Side-chain changes in a nanobody designed against a CheW-like protein

The target is a CheW-like domain-containing protein from Pseudomonadota, possibly a single domain of it: MARRTGLREFQLSLGERLRTATTAAALQSRLGFQVGADNWFVALHQVSEVIPVPQSVPVPLTASWFRGVANVRGNLYSIIDFSSFQGGDVTGAAMERRVILVSDRLIGGAGLLVTRMLGLRNPDQFEKLPLPADAAPWLGGVYAAAGGTRWLELDLPKLVRQSGFLEVGT

The starting nanobody, numbered sequentially rather than by an antibody scheme, is: QLQLVESGGGLVQAGGSMRLSCAASGFPHIGGMGWHRQAPGKQRELVAKIIVITTTYDDSVKGRFTISRDNTKNTVYLQMNSLKVEDTAVYYCAAKDNSGYRPRYYWGQGTQVTVSS

Modelled complex:
């Protein structure tokens, strides 16, 4: 009885987060995060969940950006260090690190390790800047916030389709 | 064969400009690229790097040097303006390849830049 009630409340809370993420207002919302020193955001509806960094099992003979496989409530996720994937430094061990779980609609079983979360962002508060013609495919846009701080838009569908994103062999 | 080939070095008068190029071949995943330099008797030091579109510069070259990259040619450039005698060094192109088990740095052979007073 108590487990059913607790599980129902959890499922209702998750359902409300997902409904909020898919409403018209939520479709305009962006989820902000930091990768190294860079500020990024991604369309909120492309994210299923943000979790603390789970324990992961390293997999031999895989790329350095591949942190390993983690069991998140019975489902297996490949954990990708986004900074390392882009050619940056491996993300350090700071407590504010998080894993962004990618929506199953885009790809099954993928999580992005990021430096920290920066909360929800409204794109109306940003000015779009020119995007270099030869930018990485997953760079969806470049923006300036108030005060001139640069923000990078993650095109998550393009990221997860990159050759080698989950093909972690050398 | 993974290769980094630098070009553009040489002798230049102080206050002058020079453009270095580095062509990369054989890299299946283009990650961070950059330039390092080693002056006589000194350790190799980062000059500039570019990851995606984010550039990082050593304080001694900010405002004078500009790193850029052409992903269609897998080539990275270093535009060096207002050169000083202390910029004299061997300049090395570097690429960071994170696709293997451990991050690997690949280096070009280096190109000499000599700034005369």
């Amino acid at each position: 009885m108590a487990r059913r009630t607790g599980l129902r409340e959890f499922q209702l809370s998750l359902g409300e987060r997902l409904r909020t993420a898919t409403t018209a207002a939520a479709l305009q919302s962006r989820l902000g995060f930091q990768v190294g020193a860079d500020n990024w955001f991604v369309a909120l509806h492309q994210v299923s969940e943000v979790i603390p960094v789970p324990q992961s099992v390293p997999v031999p003979l895989t790329a350095s950006w591949f942190r390993g496989v983690a069991n998140v409530r019975g489902n297996l996720y490949s954990i990708i260090d986004f900074s390392s994937f882009q050619g940056g430094d491996v993300t350090g061990a700071a407590m504010e690190r998080r894993v962004i779980l990618v929506s199953d609609r885009l790809i099954g079983g993928a999580g992005l390790l990021v430096t920290r979360m920066l909360g929800l962002r409204n794109p109306d508060q940003f000015e779009k800047l020119p995007l270099p013609a030869d930018a990485a495919p997953w760079l969806g846009g470049v923006y300036a916030a108030a005060g001139g701080t640069r923000w990078l838009e993650l095109d998550l569908p393009k990221l997860v389709r990159q050759s080698g994103f989950l093909e972690v062999g050398t | 064969q993974l290769q980094l080939v630098e070009s553009g070095g040489g002798l230049v008068q102080a206050g002058g400009s020079m453009r270095l190029s580095c062509a990369a071949s054989g890299f299946p995943h283009i990650g961070g690229m950059g330039w390092h330099r080693q002056a006589p008797g000194k350790q190799r030091e980062l000059v500039a790097k570019i990851i995606v579109i984010t550039t990082t510069y050593d304080d001694s070259v900010k405002g004078r040097f500009t790193i850029s990259r052409d992903n269609t040619k897998n080539t990275v450039y270093l535009q060096m303006n207002s050169l000083k005698v202390e910029d004299t060094a061997v300049y090395y192109c570097a690429a960071k390849d994170n696709s293997g088990y451990r991050p690997r740095y690949y280096w070009g052979q280096g190109t000499q830049v000599t700034v005369s007073s």

All structures and binding effects here are computed estimates that experiments have yet to confirm.

The first step, N98V in CDR3, ranks worse than the starting design. The binder's Asn98 packs against target Trp65 and hydrogen-bonds with target Ser64, Ser84 and Gly88. Valine's side chain cannot form hydrogen bonds, which may be why the variant has no reliable predicted placement.

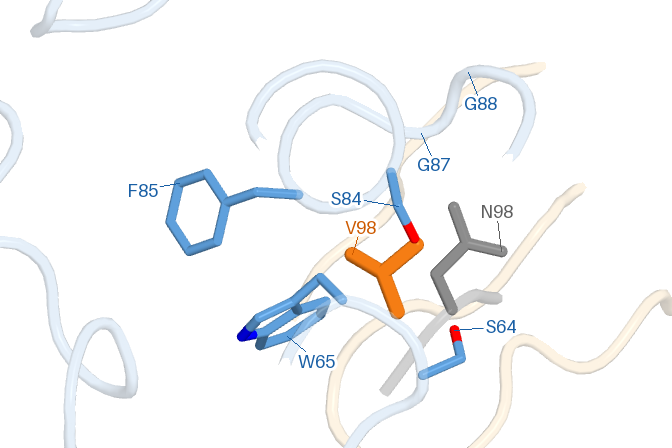
N98V laid onto the earlier pose, with the old side chain gray, the new one orange and target residues including Ser64, Trp65 and Ser84 blue. Throughout, dashed lines are the polar contacts of just the one model drawn; a bond that most other predictions lack is treated as absent in the text.

With V52W in CDR2, the nanobody is predicted to bind far better. Its Val52 rests against target Gln86 and Leu139. Tryptophan stays against Gln86, in a helix, adds a hydrogen bond to that residue's backbone, and lies along the target loop from Ala135 to Trp138. Bridging helix and loop with the broad indole ring appears to outweigh nearby losses, including the hydrogen bond from binder Thr54 to target Arg150. This becomes the parent sequence.

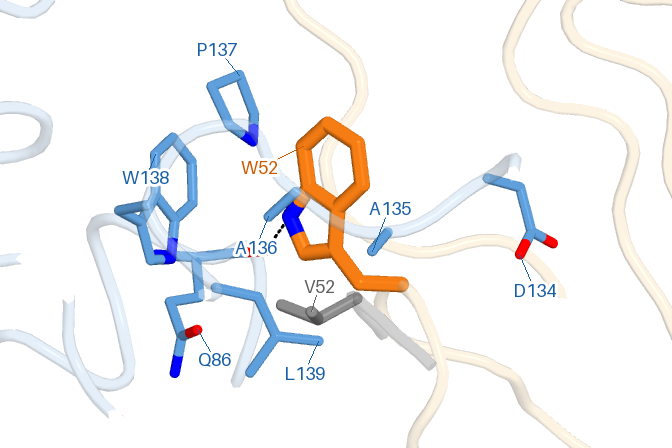
V52W with target Gln86 and the loop from Asp134 to Leu139.

G31S in CDR1 scores far below the parent sequence. The binder's Gly31 only grazes target Gln86 and Gly87, and with serine the model finds no convincing binding mode. Such light contacts do not explain the loss.

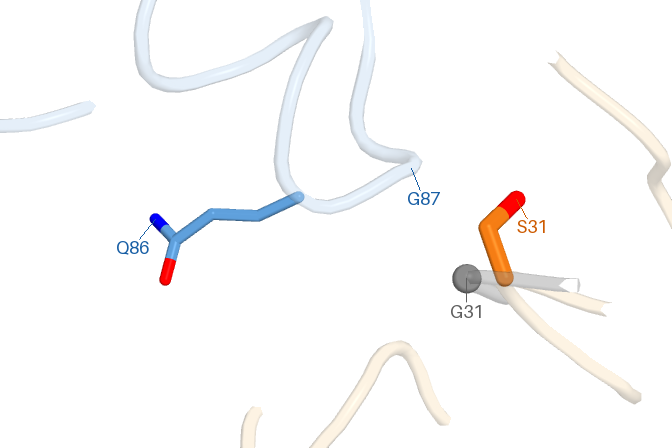
G31S beside target Gln86 and Gly87.

The next step combines H29F in CDR1 with W52V, I53V and T54S in CDR2, and is expected to give a much weaker binder. The new Phe29 reaches target Ala136 and Trp138, but binder Val52 gives up that loop and the hydrogen bond to target Gln86. Binder Ser54 also loses threonine's hydrogen bond to target Asp38. Removing the tryptophan is a likely cause, given the earlier V52W result, though the other changes may contribute.

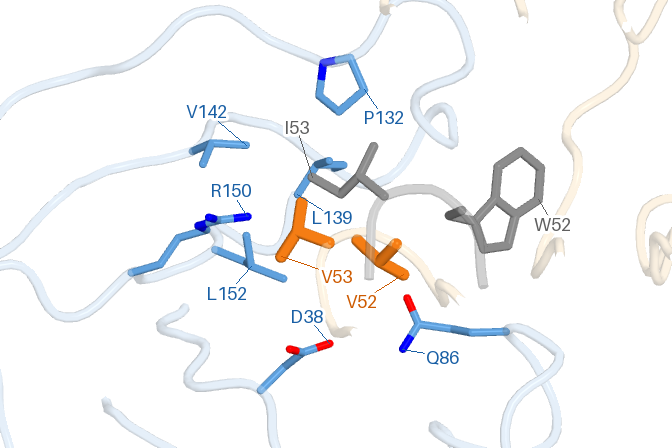
I53V and W52V among target residues including Gln86, Leu139, Arg150 and Leu152.

R102P in CDR3 makes the nanobody far less likely to bind, by the model. Its Arg102 merely brushes target Ser64, yet the variant cannot be placed with confidence. Proline's rigid backbone may not suit CDR3 in this particular sequence, but the contacts give no direct explanation.

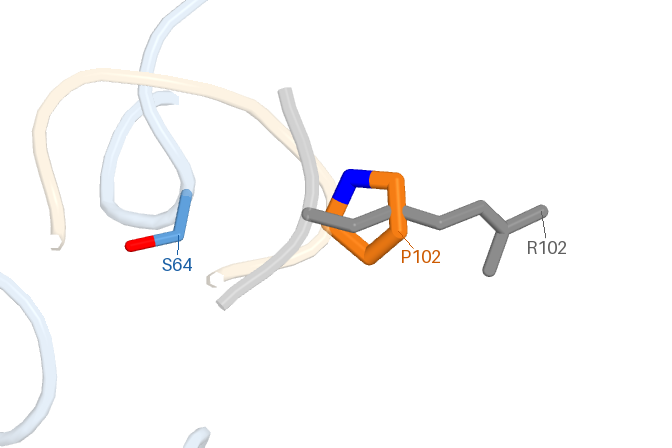
R102P near target Ser64.

K49H in CDR2 ranks about level with the parent sequence and is not kept. Binder Lys49 makes marginal contact with target Asp89, while histidine has no consistent partner. A backbone hydrogen bond appears between binder Gly32 and target Gly87, with no net benefit.

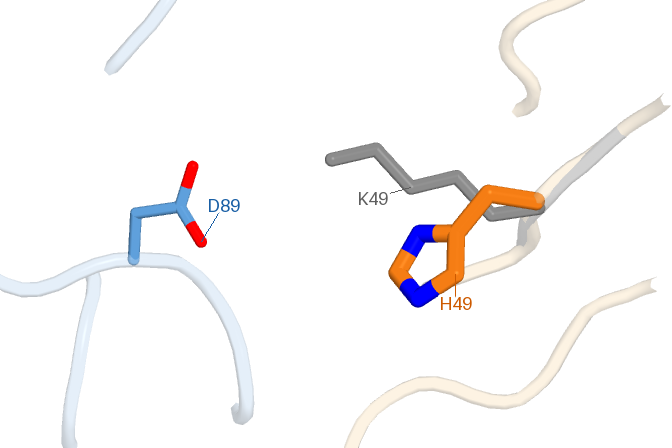
K49H near target Asp89.

K96E in CDR3 is predicted to bind far worse. The binder's Lys96 forms a salt bridge with target Asp89 and a hydrogen bond to the backbone of target Gly88. Glutamate can replace neither and would bring like charges together, which probably explains why no dependable complex emerges.

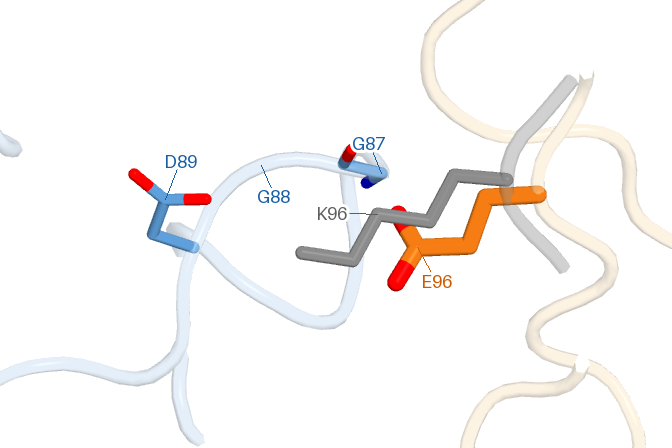
K96E with target Gly87, Gly88 and Asp89.

Made together, I51L in CDR2 and K96P, S99R and Y101A in CDR3 score far below the parent sequence. Each replaces a contacting residue: binder Ile51 meets target Gln86 and Gly87, Lys96 pairs with target Asp89, Ser99 rests on target Trp65, and Tyr101 on target Pro60. The variant's placement is uncertain, and no single change can be blamed.

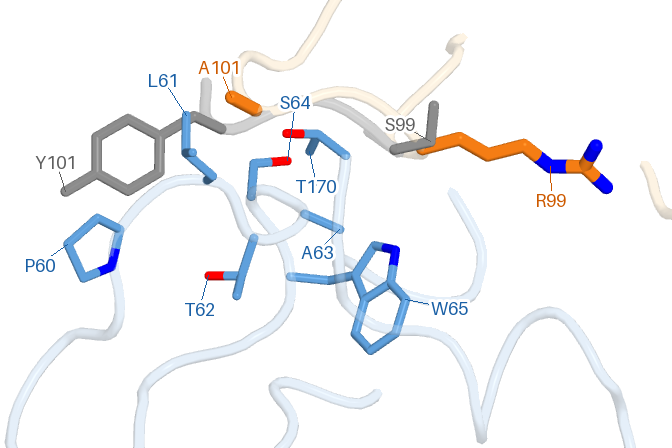
Y101A and S99R with target Pro60 through Trp65.

On its own, Y101L in CDR3 ranks far worse. Binder Tyr101 lies against target Pro60, and the leucine variant has no well-defined position on the target. Hydrophobic character alone does not seem to be enough here.

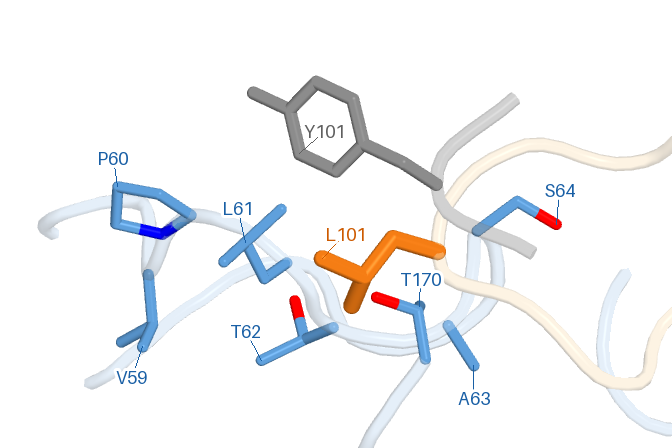
Y101L laid onto the earlier pose, with target Val59 through Ser64.

R104Q, also in CDR3, is expected to be a much weaker binder. The nanobody's Arg104 has no lasting contact with the target, so contacts cannot explain why the model no longer settles on a complex. Its positive charge may matter indirectly.

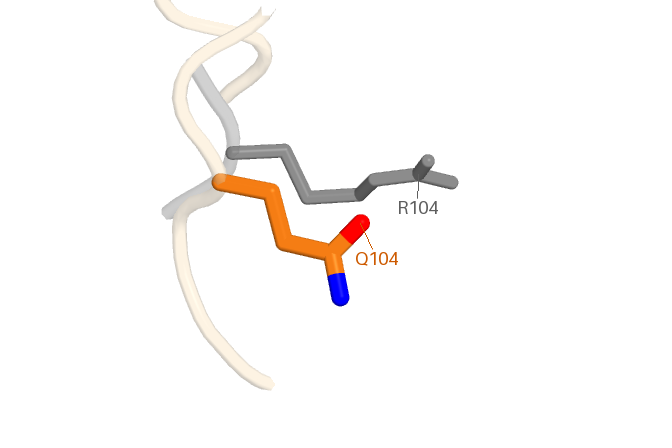
R104Q, with no target residue close enough to be drawn.

N98Y leaves the design far less likely to bind, by the model. Binder Asn98 sits against target Trp65 and Gly87 and hydrogen-bonds to the target backbone at Ser84 and Gly88. Tyrosine has a polar tip, but its long, rigid side chain probably cannot reproduce that geometry, and no reliable arrangement is found.

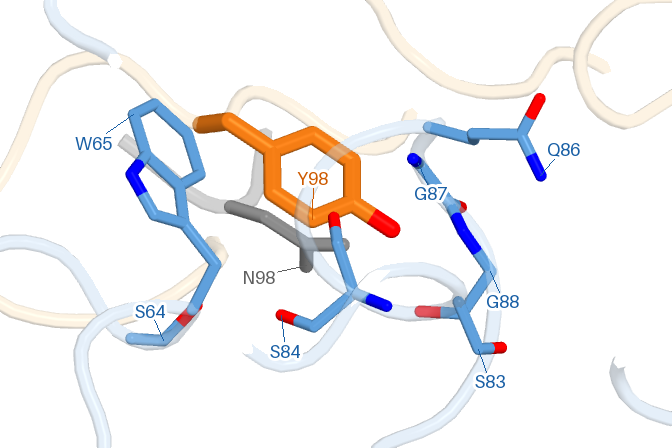
N98Y laid onto the earlier pose, with target residues including Trp65, Ser84 and Gly88.

A step joining W52V in CDR2 with N98I, Y101S and P103A in CDR3 ranks far worse. It removes the binder's indole ring and the Asn98 amide, along with side chains resting on target Pro60 and Ser64. The complex becomes uncertain, and the separate costs cannot be untangled.

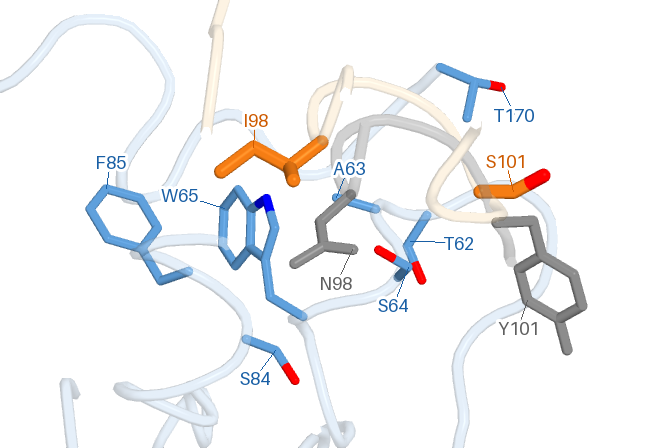
N98I and Y101S with target residues including Ser64, Trp65 and Ser84.

G31V in CDR1 is predicted to bind far worse. Like serine, valine replaces a glycine that just reaches target Gln86 and Gly87, and leaves no trustworthy placement. The contacts again offer little explanation.

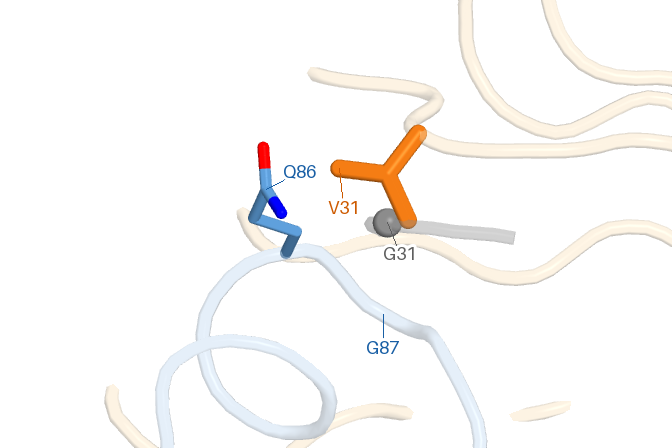
G31V beside target Gln86 and Gly87.

W52F in CDR2 scores far below the parent sequence. Phenylalanine is aromatic, but it is smaller than the binder's Trp52 and lacks the ring NH that can donate a hydrogen bond. The variant does not dock convincingly, suggesting that spanning target Gln86 and the Ala135 to Trp138 loop takes the indole's size, its donor or both.

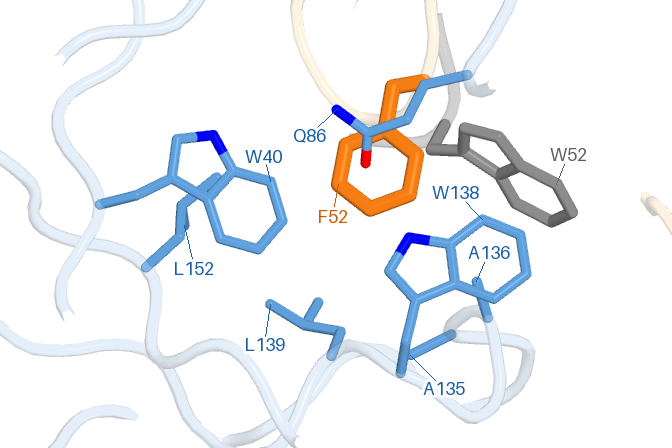
W52F with target residues including Gln86, Ala135, Ala136 and Trp138.

With G32A in CDR1, the design is expected to be a stronger binder. Binder Gly32 only skims target Gly87, whereas alanine forms a backbone-to-backbone hydrogen bond with it. The methyl group may steady the binder's backbone, since the same bond appears with K49H and brings no gain there. G32A joins V52W in the parent sequence.

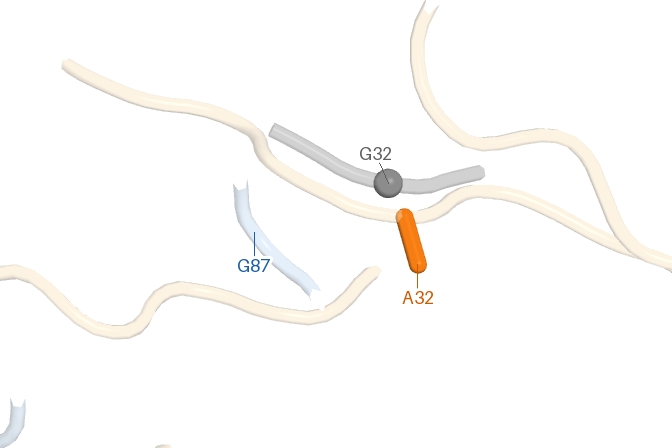
G32A beside target Gly87.

N98L in CDR3 ranks far worse than this new parent sequence. Leucine is close to asparagine in shape, but its side chain cannot bond to the target backbone at Ser84 and Gly88, and the binding mode is left unresolved. Taken with valine and tyrosine, this points to a need for a compact polar group.

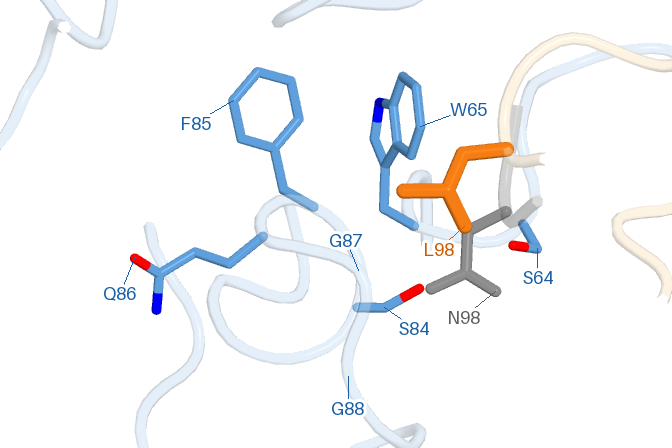
N98L laid onto the earlier pose, with target residues including Trp65, Ser84 and Gly88.

R102E in CDR3 scores about the same as the parent sequence and is not carried forward. Both side chains make only glancing contact with target Ser64, so charge seems to matter little at this position.

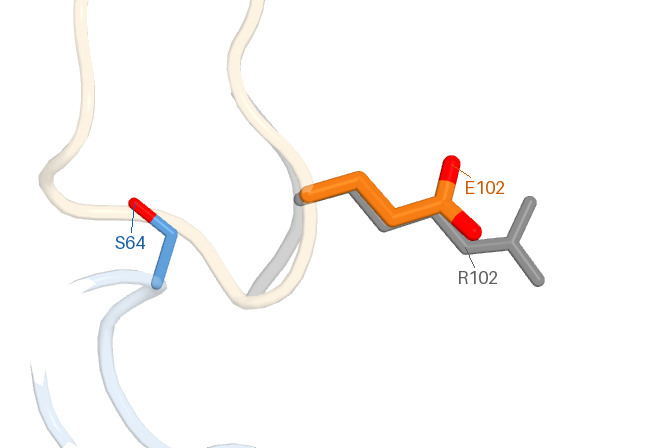
R102E near target Ser64.

Combining G31K in CDR1 with Y101Q, R102P and R104K in CDR3 gives a design predicted to bind better, and all four changes are kept. Binder Lys31 hydrogen-bonds to the backbone of target Phe85 and lies along target Gln86 and Gly87. Its long, amine-tipped chain may suit the end of this helix in a way serine and valine cannot. Binder Gln101 meets target Ser64, where tyrosine touched target Pro60 and Leu61, while binder Pro102 and Lys104 have no steady partners.

Elsewhere, binder Ala32 now packs against target Gly87, and the framework's Asn71 gains hydrogen bonds to target Asp134. No one change can take the credit. R102P ranks far worse alone in an earlier parent sequence, so its effect apparently depends on the residues around it.

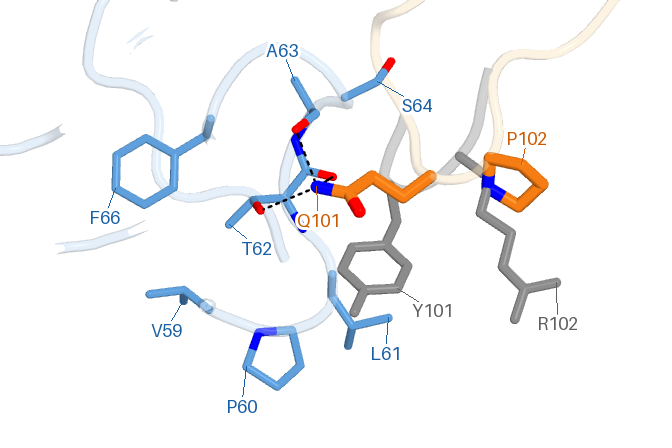
Y101Q and R102P with target residues including Pro60, Leu61 and Ser64.

The best design overall carries G31K, G32A, V52W, Y101Q, R102P and R104K. It ranks far better than the start, and its interface is predicted with confidence.

Its sequence is: QLQLVESGGGLVQAGGSMRLSCAASGFPHIKAMGWHRQAPGKQRELVAKIIWITTTYDDSVKGRFTISRDNTKNTVYLQMNSLKVEDTAVYYCAAKDNSGQPPKYYWGQGTQVTVSS

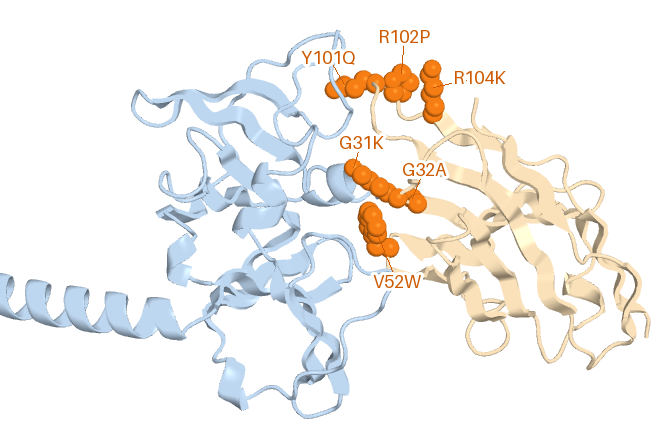
The whole final complex, with the target pale blue, the binder pale orange and side chains that differ from the start as orange spheres.

The predictions favor a binder that surrounds the target's Ser84 to Asp89 stretch and hydrogen-bonds to its backbone. On the binder, the best-supported choices are tryptophan at 52 to bridge to the Ala135 to Trp138 loop, asparagine at 98 for compact polar contacts, lysine at 96 opposite target Asp89, and alanine at 32 against target Gly87. Binder Ile51, Ile53, Thr54 and Asn71 extend the interface but are not tested singly, and Lys31, Gln101, Pro102 and Lys104 are supported only as a set.

The predictions disfavor a smaller side chain at binder position 52, a hydrophobic or aromatic one at 98, a negative charge at 96, serine or valine at 31, leucine at 101, glutamine at 104, and proline introduced alone at 102. Light contact with the target does not mean a position is free to change.